Editing a minibinder against a Fibrobacteraceae addiction module antidote protein

The target was an addiction module antidote protein from Fibrobacteraceae, possibly a single domain of it.

Target sequence: MKSMKKRDAEVTDLDVADLLKTEEDVILLLEEALAANDPVLWQRCLEHAARSAGMAKIAKKAGLNRESLYKALKEDAHPRFDTVMRVLKAMGLKLVIAPCVAEKKTRYSAKRGGVKR

Starting binder: NKKIIKEIKKILRLEKAFLLIQIVEIKQEIKKSKNKEEKAQLEKAIEIIKKMIESNDRFYKKVMKILKEALQ

Computed backbone of the complex, before any changes:
Amino acid sequence: MKSMKKRDAEVTDLDVADLLKTEEDVILLLEEALAANDPVLWQRCLEHAARSAGMAKIAKKAGLNRESLYKALKEDAHPRFDTVMRVLKAMGLKLVIAPCVAEKKTRYSAKRGGVKR
Amino acid sequence: NKKIIKEIKKILRLEKAFLLIQIVEIKQEIKKSKNKEEKAQLEKAIEIIKKMIESNDRFYKKVMKILKEALQ
Repeated sequence: MKSMKKRDAEVTDLDVADLLKTEEDVILLLEEALAANDPVLWQRCLEHAARSAGMAKIAKKAGLNRESLYKALKEDAHPRFDTVMRVLKAMGLKLVIAPCVAEKKTRYSAKRGGVKR
Repeated sequence: NKKIIKEIKKILRLEKAFLLIQIVEIKQEIKKSKNKEEKAQLEKAIEIIKKMIESNDRFYKKVMKILKEALQ
């Protein structure tokens, strides 16, 4: 009986992973977190993204057990970079390298080479 | 035509990403806070942002449906 009750409507129980409805949501979240230049924020977002995709599934694809993945993605963890790359690959994502460009326009100039926001 | 649709889609999805990051940051502030009144205000902020995300999701679905029908 109790196992069928999960996230009840408490705001503090809100799971960000449940708000990530599509792969595009995940990609944009991770890109915005990278643009913030805050590795801790990015790591928190990666944890939410992995949960939205299914921790057991991601762990299996990354060659990790589920508890090891959970520990690696906690906010105070310092996962090895190869672990991060394996998690991203398991989610169907890859890192790409792009040059940093100076902002020249307002945030609503959402051009591909210029300003994102 | 398709480029305009892609830009509208991008704008709507970027707004959601921005709002989600705000929730992630506020949840961390709640964990750090020892002040019951501060926590309550932060929880109210999360609820407002959640409603903005839900509105964004509904608006996105409606826009995409209209655009798909118009392209047939």

All structures and changes in binding described here were predicted computationally, and none was confirmed by measurement.

The first candidate combined Q28I and E47K. Binder Q28, on helix 1, lay against target R44 and hydrogen-bonded to target E75, while E47, on helix 2, grazed target V11. The candidate was predicted to far outperform the starting design and became the baseline. I28 kept the R44 contact without the hydrogen bond, and K47 made no lasting contact. Isoleucine may suit the aliphatic stem of that arginine, although the two edits were not separated.

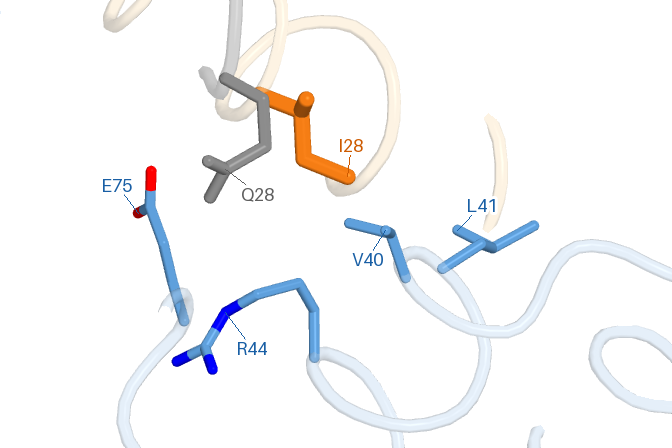
Q28I beside target V40, L41, R44 and E75, with the old side chain in gray, the new one in orange and target residues in blue. Throughout, dashed lines are the polar contacts of just the one model drawn; some don't hold up in repeat predictions, and the text doesn't count them.

K10V replaced a helix 1 lysine that had no stable contact with the target. With this edit, the binder was expected to bind worse, so the baseline stood. The valine found no partner either, and the contacts did not explain the loss.

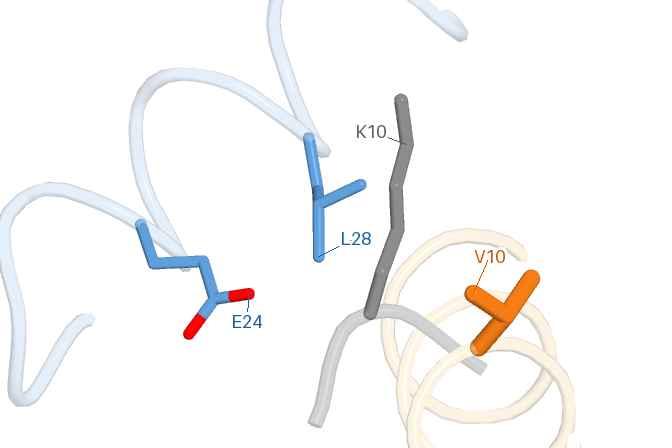
K10V with target E24 and L28.

Next came V24F with D57W. Binder V24 sat among target V16, L41, R44 and C45, and D57, on helix 2, brushed target K21. Predicted affinity fell sharply, and both edits were dropped. The model could not place this binder reliably. A phenyl ring was probably too large for the space around the valine, but the tryptophan may have contributed.

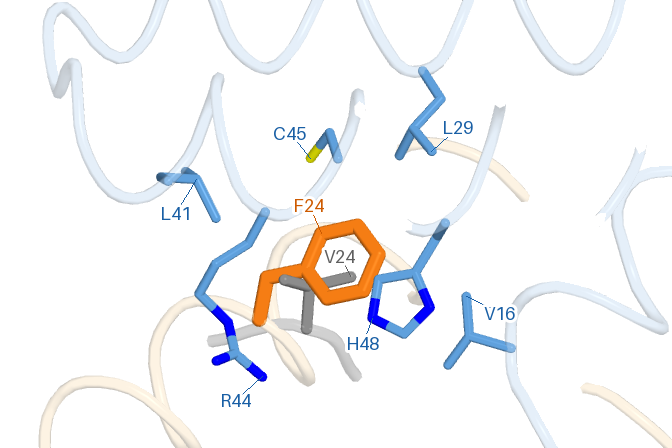
V24F among target V16, L29, L41, R44, C45 and H48.

L14K changed a leucine on binder helix 1 that rested on target L28. The candidate performed like the baseline in the prediction and was not kept. The lysine only skimmed target L28 and E32, suggesting that the leucine's hydrophobic contact had added little.

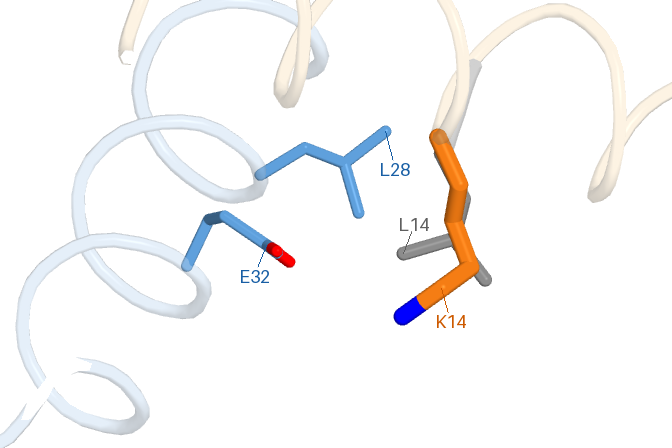
Binder L14K with target L28 and E32.

R13Y was paired with K50S. Binder R13 lay against target E24 and L28 and formed a salt bridge with target D25, while K50 reached from helix 2 to target L14. With these edits, modelled binding was far worse, and the baseline was retained. No dependable pose emerged. Losing a positive charge beside an acidic patch was a plausible cause, though shortening K50 could also have mattered.

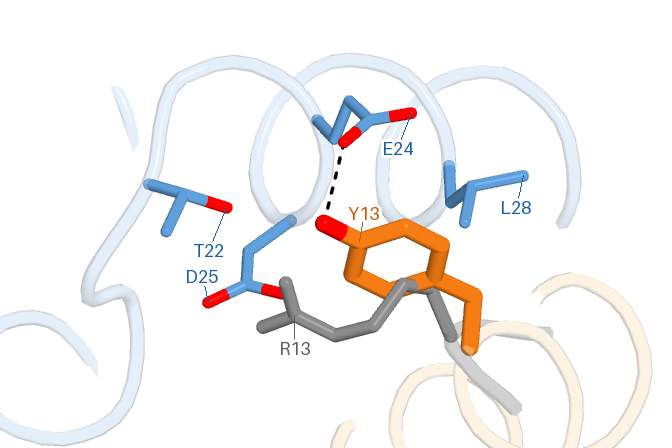
R13Y with target T22, E24, D25 and L28.

Another candidate carried R13M and L20V, altering the same salt-bridging arginine and a helix 1 leucine that met target L19. Computed affinity was severely compromised, and neither edit survived. The binding arrangement was again uncertain. Neither methionine nor tyrosine can pair with the charge of target D25, which fitted a need for R13, but each had been accompanied by a second edit.

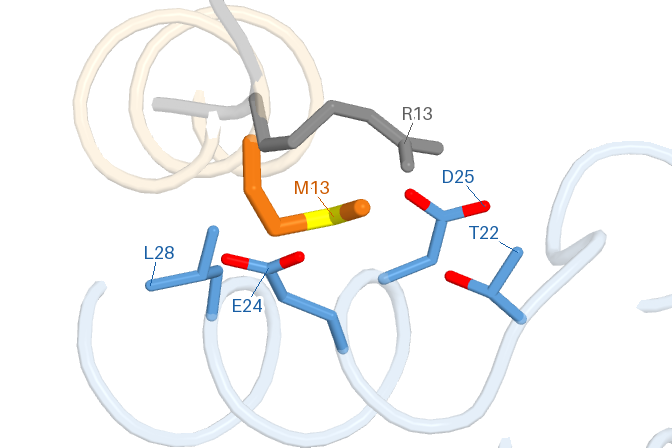
R13M laid onto the earlier design's pose, with target T22, E24, D25 and L28.

L20Y and E43F introduced two aromatic rings. Binder L20 had leaned on target L19, and E43, on helix 2, had only just reached target V11. This candidate was predicted to fall far short of the baseline and was set aside. It gave no trustworthy pose. Together with L20V, the result hinted that position 20 needed something close to leucine in size and shape, although neither edit was tested alone.

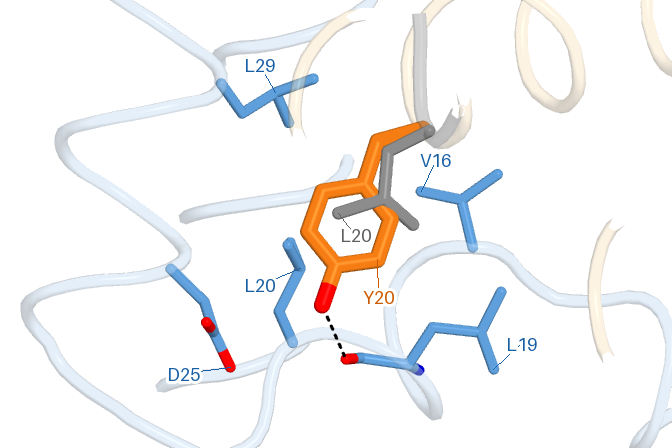
Binder L20Y with target V16, L19, L20, D25 and L29.

K27F came with Y60W. Binder K27 donated a hydrogen bond to the backbone of target L14, in a loop, and Y60, on helix 2, lightly touched target E24. With both changes, the binder was expected to bind much worse, and they were discarded. F27 lay against target V11 and L14, while W60 had no persistent contact. The ring's packing may have been a poor trade for the hydrogen bond, but an effect from position 60 could not be excluded.

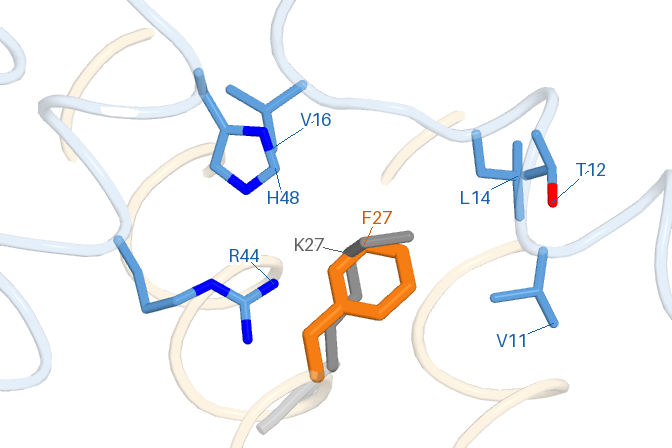
K27F with target V11, T12, L14, V16, R44 and H48.

F18K replaced a helix 1 phenylalanine that did not consistently touch the target in the baseline. Predicted affinity improved, and this candidate became the baseline. K18 settled against target E32, and binder L14 gained a contact with the same glutamate. A lysine probably suited this acidic neighbourhood better than an unused hydrophobic ring, even though no salt bridge appeared.

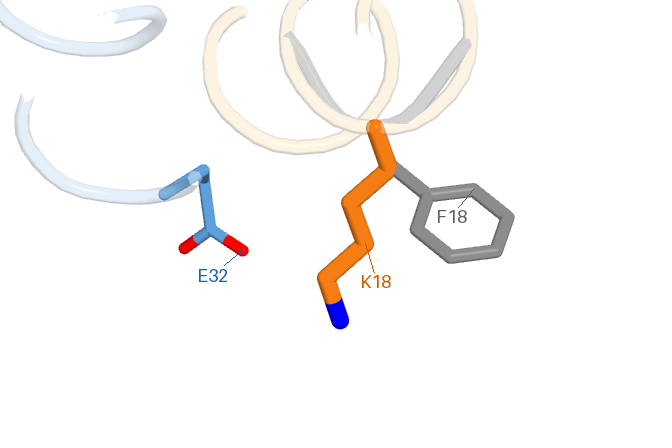
F18K beside target E32.

I30V trimmed a helix 1 residue that lay outside the interface. The candidate was computed to match the baseline, so I30 stayed. Valine did not engage the target either, and so modest a change presumably left the binding face undisturbed.

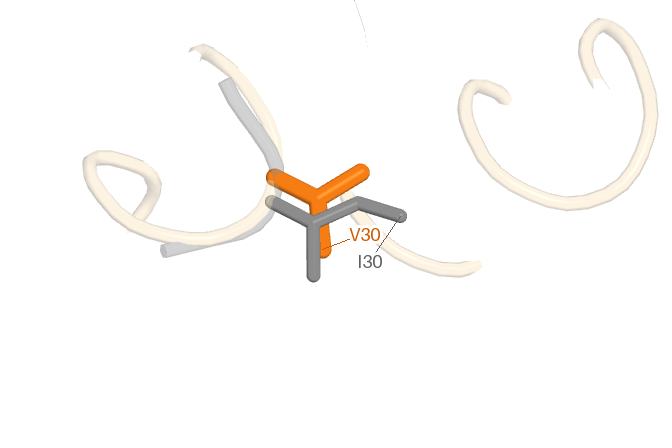
I30V, with no target residue near enough to draw.

E43M altered the helix 2 glutamate, which now grazed target T12. With methionine there, the binder was expected to bind about equally well, and the edit was not adopted. M43 sat more fully against T12 and binder I23 picked up target L14, but binder K50 lost a contact with target L19. These changes may have cancelled out, or simply counted for little.

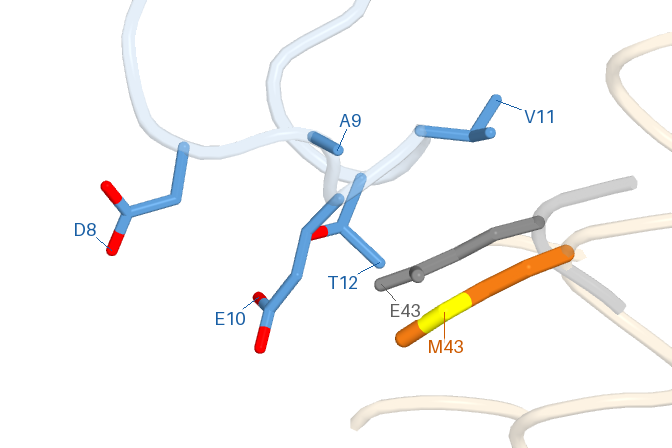
E43M with target D8, A9, E10, V11 and T12.

K31E and K47A removed two binder lysines. K31, on helix 1, lay against target E75 and formed a salt bridge with it, whereas K47 had no regular partner. Predicted affinity was essentially unaltered, and both lysines stayed. E31 bridged to target R44 instead, while sitting near the like charge of E75. With target charges of both signs within reach, one salt bridge apparently could stand in for the other. A47 remained out of contact.

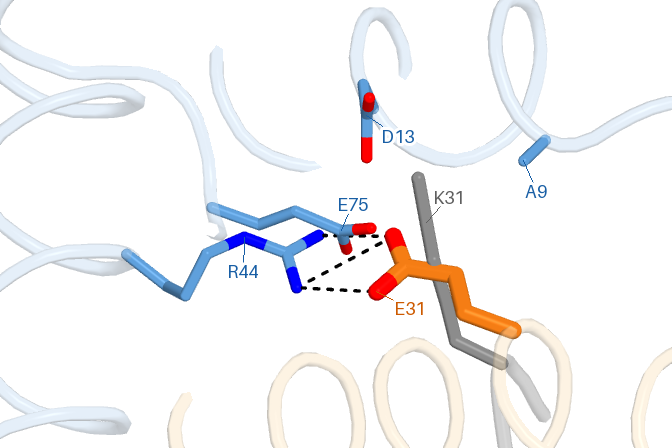
K31E with target A9, D13, R44 and E75.

V24L was combined with K47L. Binder V24 nestled against target V16, L41, C45 and H48, and K47 was still unengaged. The candidate underperformed the baseline in the prediction and was dropped. L24 retained only V16 and H48, and L47 reached target V11. Binder I28 also lost target L41, and binder K50 lost target L19. As with phenylalanine, a larger residue at position 24 seemed to fit poorly, though this too was a paired edit.

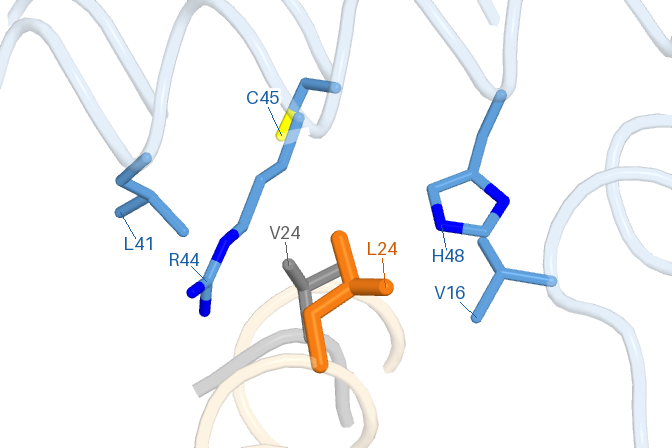
V24L among target V16, L41, R44, C45 and H48.

A17F put a ring in place of a helix 1 alanine that sat against target L28. With this edit, modelled binding was far worse, and the alanine was kept. The binder adopted a different pose, in which F17 met target T12, V16, L41, R44, C45 and H48, largely the site that binder V24 had filled. There was probably no room for the ring in the original arrangement, and its new contacts did not make up for the disruption.

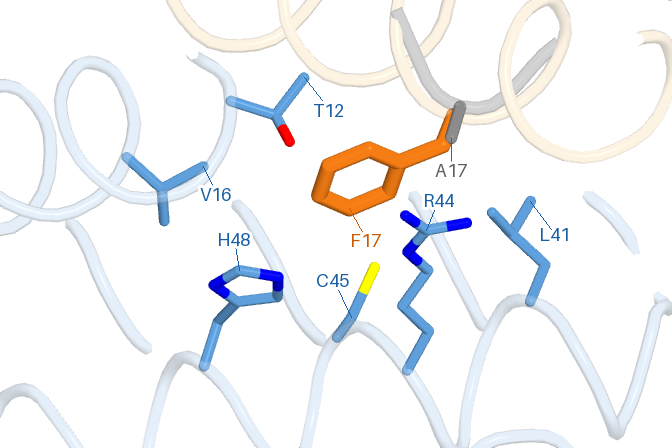
A17F with target T12, V16, L41, R44, C45 and H48, the old binder laid onto the new pose.

K27R exchanged one basic residue for another where, in this baseline, the lysine rested on target V16. Computed affinity hardly moved, and the edit was not taken forward. R27 lay against target T12, binder L20 gained a contact with target L20, and binder K50 lost target L19. Arginine seemed to rearrange the packing without adding anything of net value.

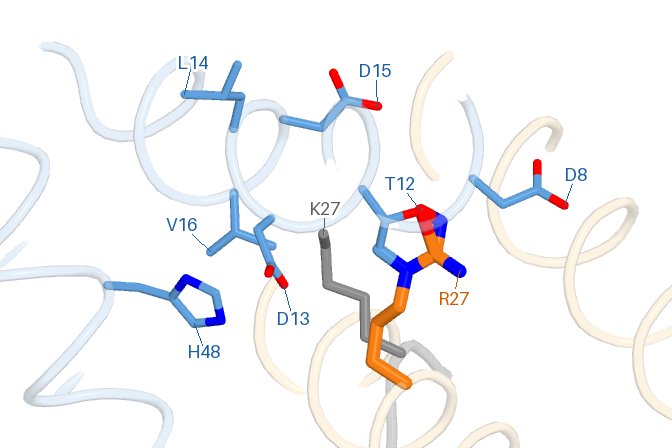
K27R with target D8, T12, D13, L14, D15, V16 and H48.

I28E placed a charge where the binder's isoleucine touched target L41 and R44. The candidate was predicted to underperform the baseline, so I28 remained. E28 stayed against R44 and formed a salt bridge with it, but lost L41 and came close to the negative charge of target E75. Elsewhere, binder I23 gained target L14 and binder K50 lost target L19. Hydrophobic packing appeared to be worth more here than a salt bridge made beside a repelling charge.

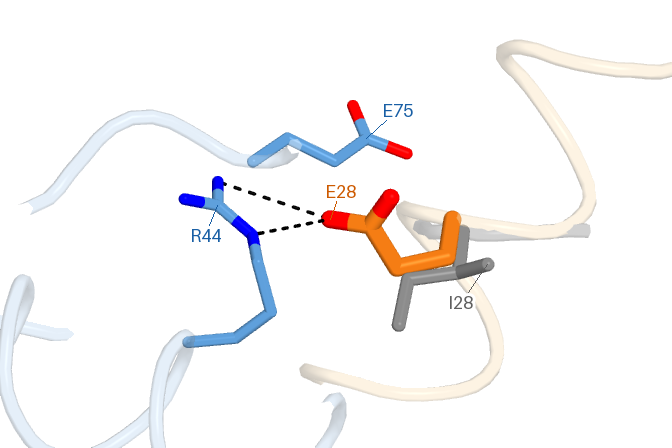
I28E with target R44 and E75, the old binder laid onto the new pose.

Y60N changed the helix 2 tyrosine, which by now had no sustained target contact. With asparagine there, the binder was expected to bind worse, and the baseline held. N60 made no stable contact either, and binder R13 even gained a salt bridge with target E24, so the interface did not account for the result. The tyrosine may have supported the binder's own fold.

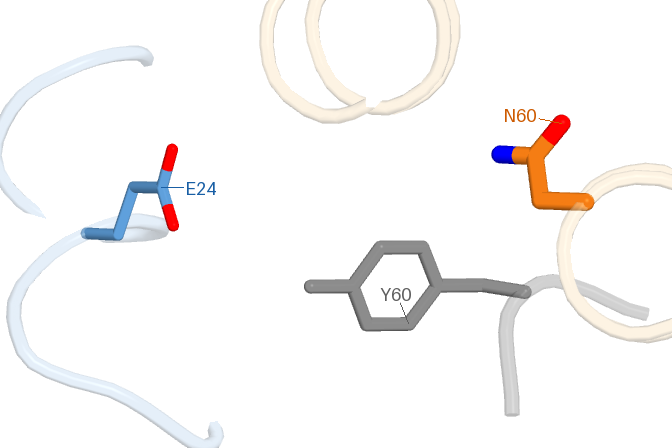
Y60N with target E24.

K27Q substituted a neutral amide for the binder lysine lying on target V16. Predicted affinity improved, and the candidate became the baseline. Q27 hydrogen-bonded to the backbone of target L14 and binder V24 gained target R44, while binder K50 lost target L19. Lysine had made that backbone bond in earlier baselines, so the shorter glutamine may simply have been better placed to hold it. Arginine had not formed it, and phenylalanine could not.

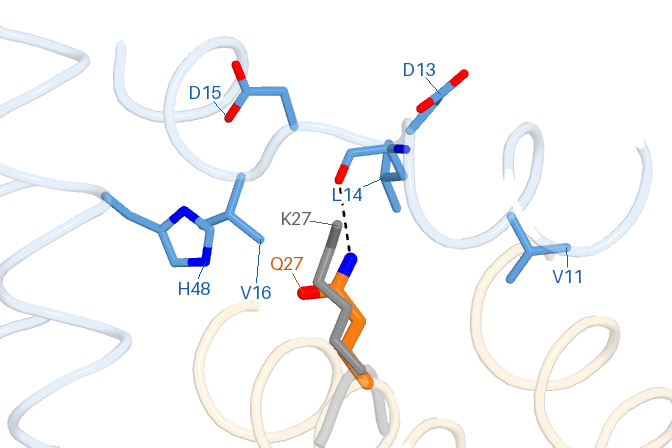
K27Q with target V11, D13, L14, D15, V16 and H48.

That candidate was the best design overall. It carried F18K, K27Q, Q28I and E47K, and was predicted to bind far better than the starting design, through a confidently modelled interface.

Final binder: NKKIIKEIKKILRLEKAKLLIQIVEIQIEIKKSKNKEEKAQLEKAIKIIKKMIESNDRFYKKVMKILKEALQ

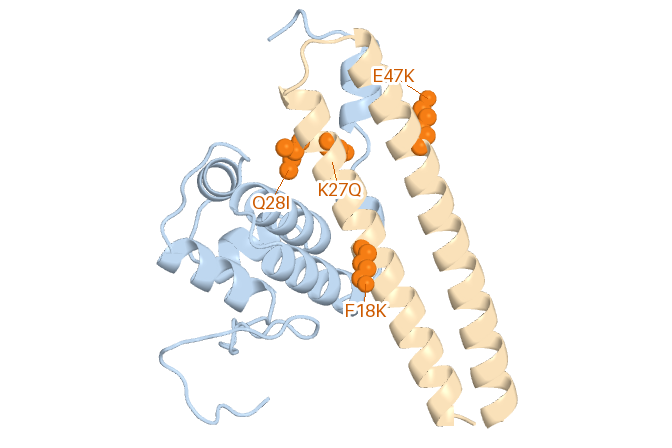
The whole final complex, with the target in pale blue, the binder in pale orange and the side chains that differ from the start as orange spheres.

For this target, the predictions favored a closely fitted hydrophobic stripe along binder helix 1. A17 met target L28, L20 met target L19, I21 met target L29, E32, A33 and L41, and I23 met target L14 and V16. Further along, V24 sat among target V16, L41, R44 and C45, and I28 covered target V40, L41 and R44. Single edits supported a small residue at 17 and a nonpolar one at 28. The case for leucine at 20 and valine at 24 came from paired edits, and positions 21 and 23 were never varied.

Around that stripe, the predictions favored basic residues facing the target's acids, with binder R13 and K16 bridging to target D25 and binder K18 beside target E32. They also favored a glutamine at 27 to bond with the target's loop backbone. Binder positions 14, 30, 31, 43 and 47 each tolerated a substitution. The changes to avoid, by these predictions, were extra bulk at 17 or 24, an acid at 28, and probably an uncharged residue at 13 or a ring at 20 or 27. K10 and Y60 also seemed best left alone, despite lacking firm contact with the target.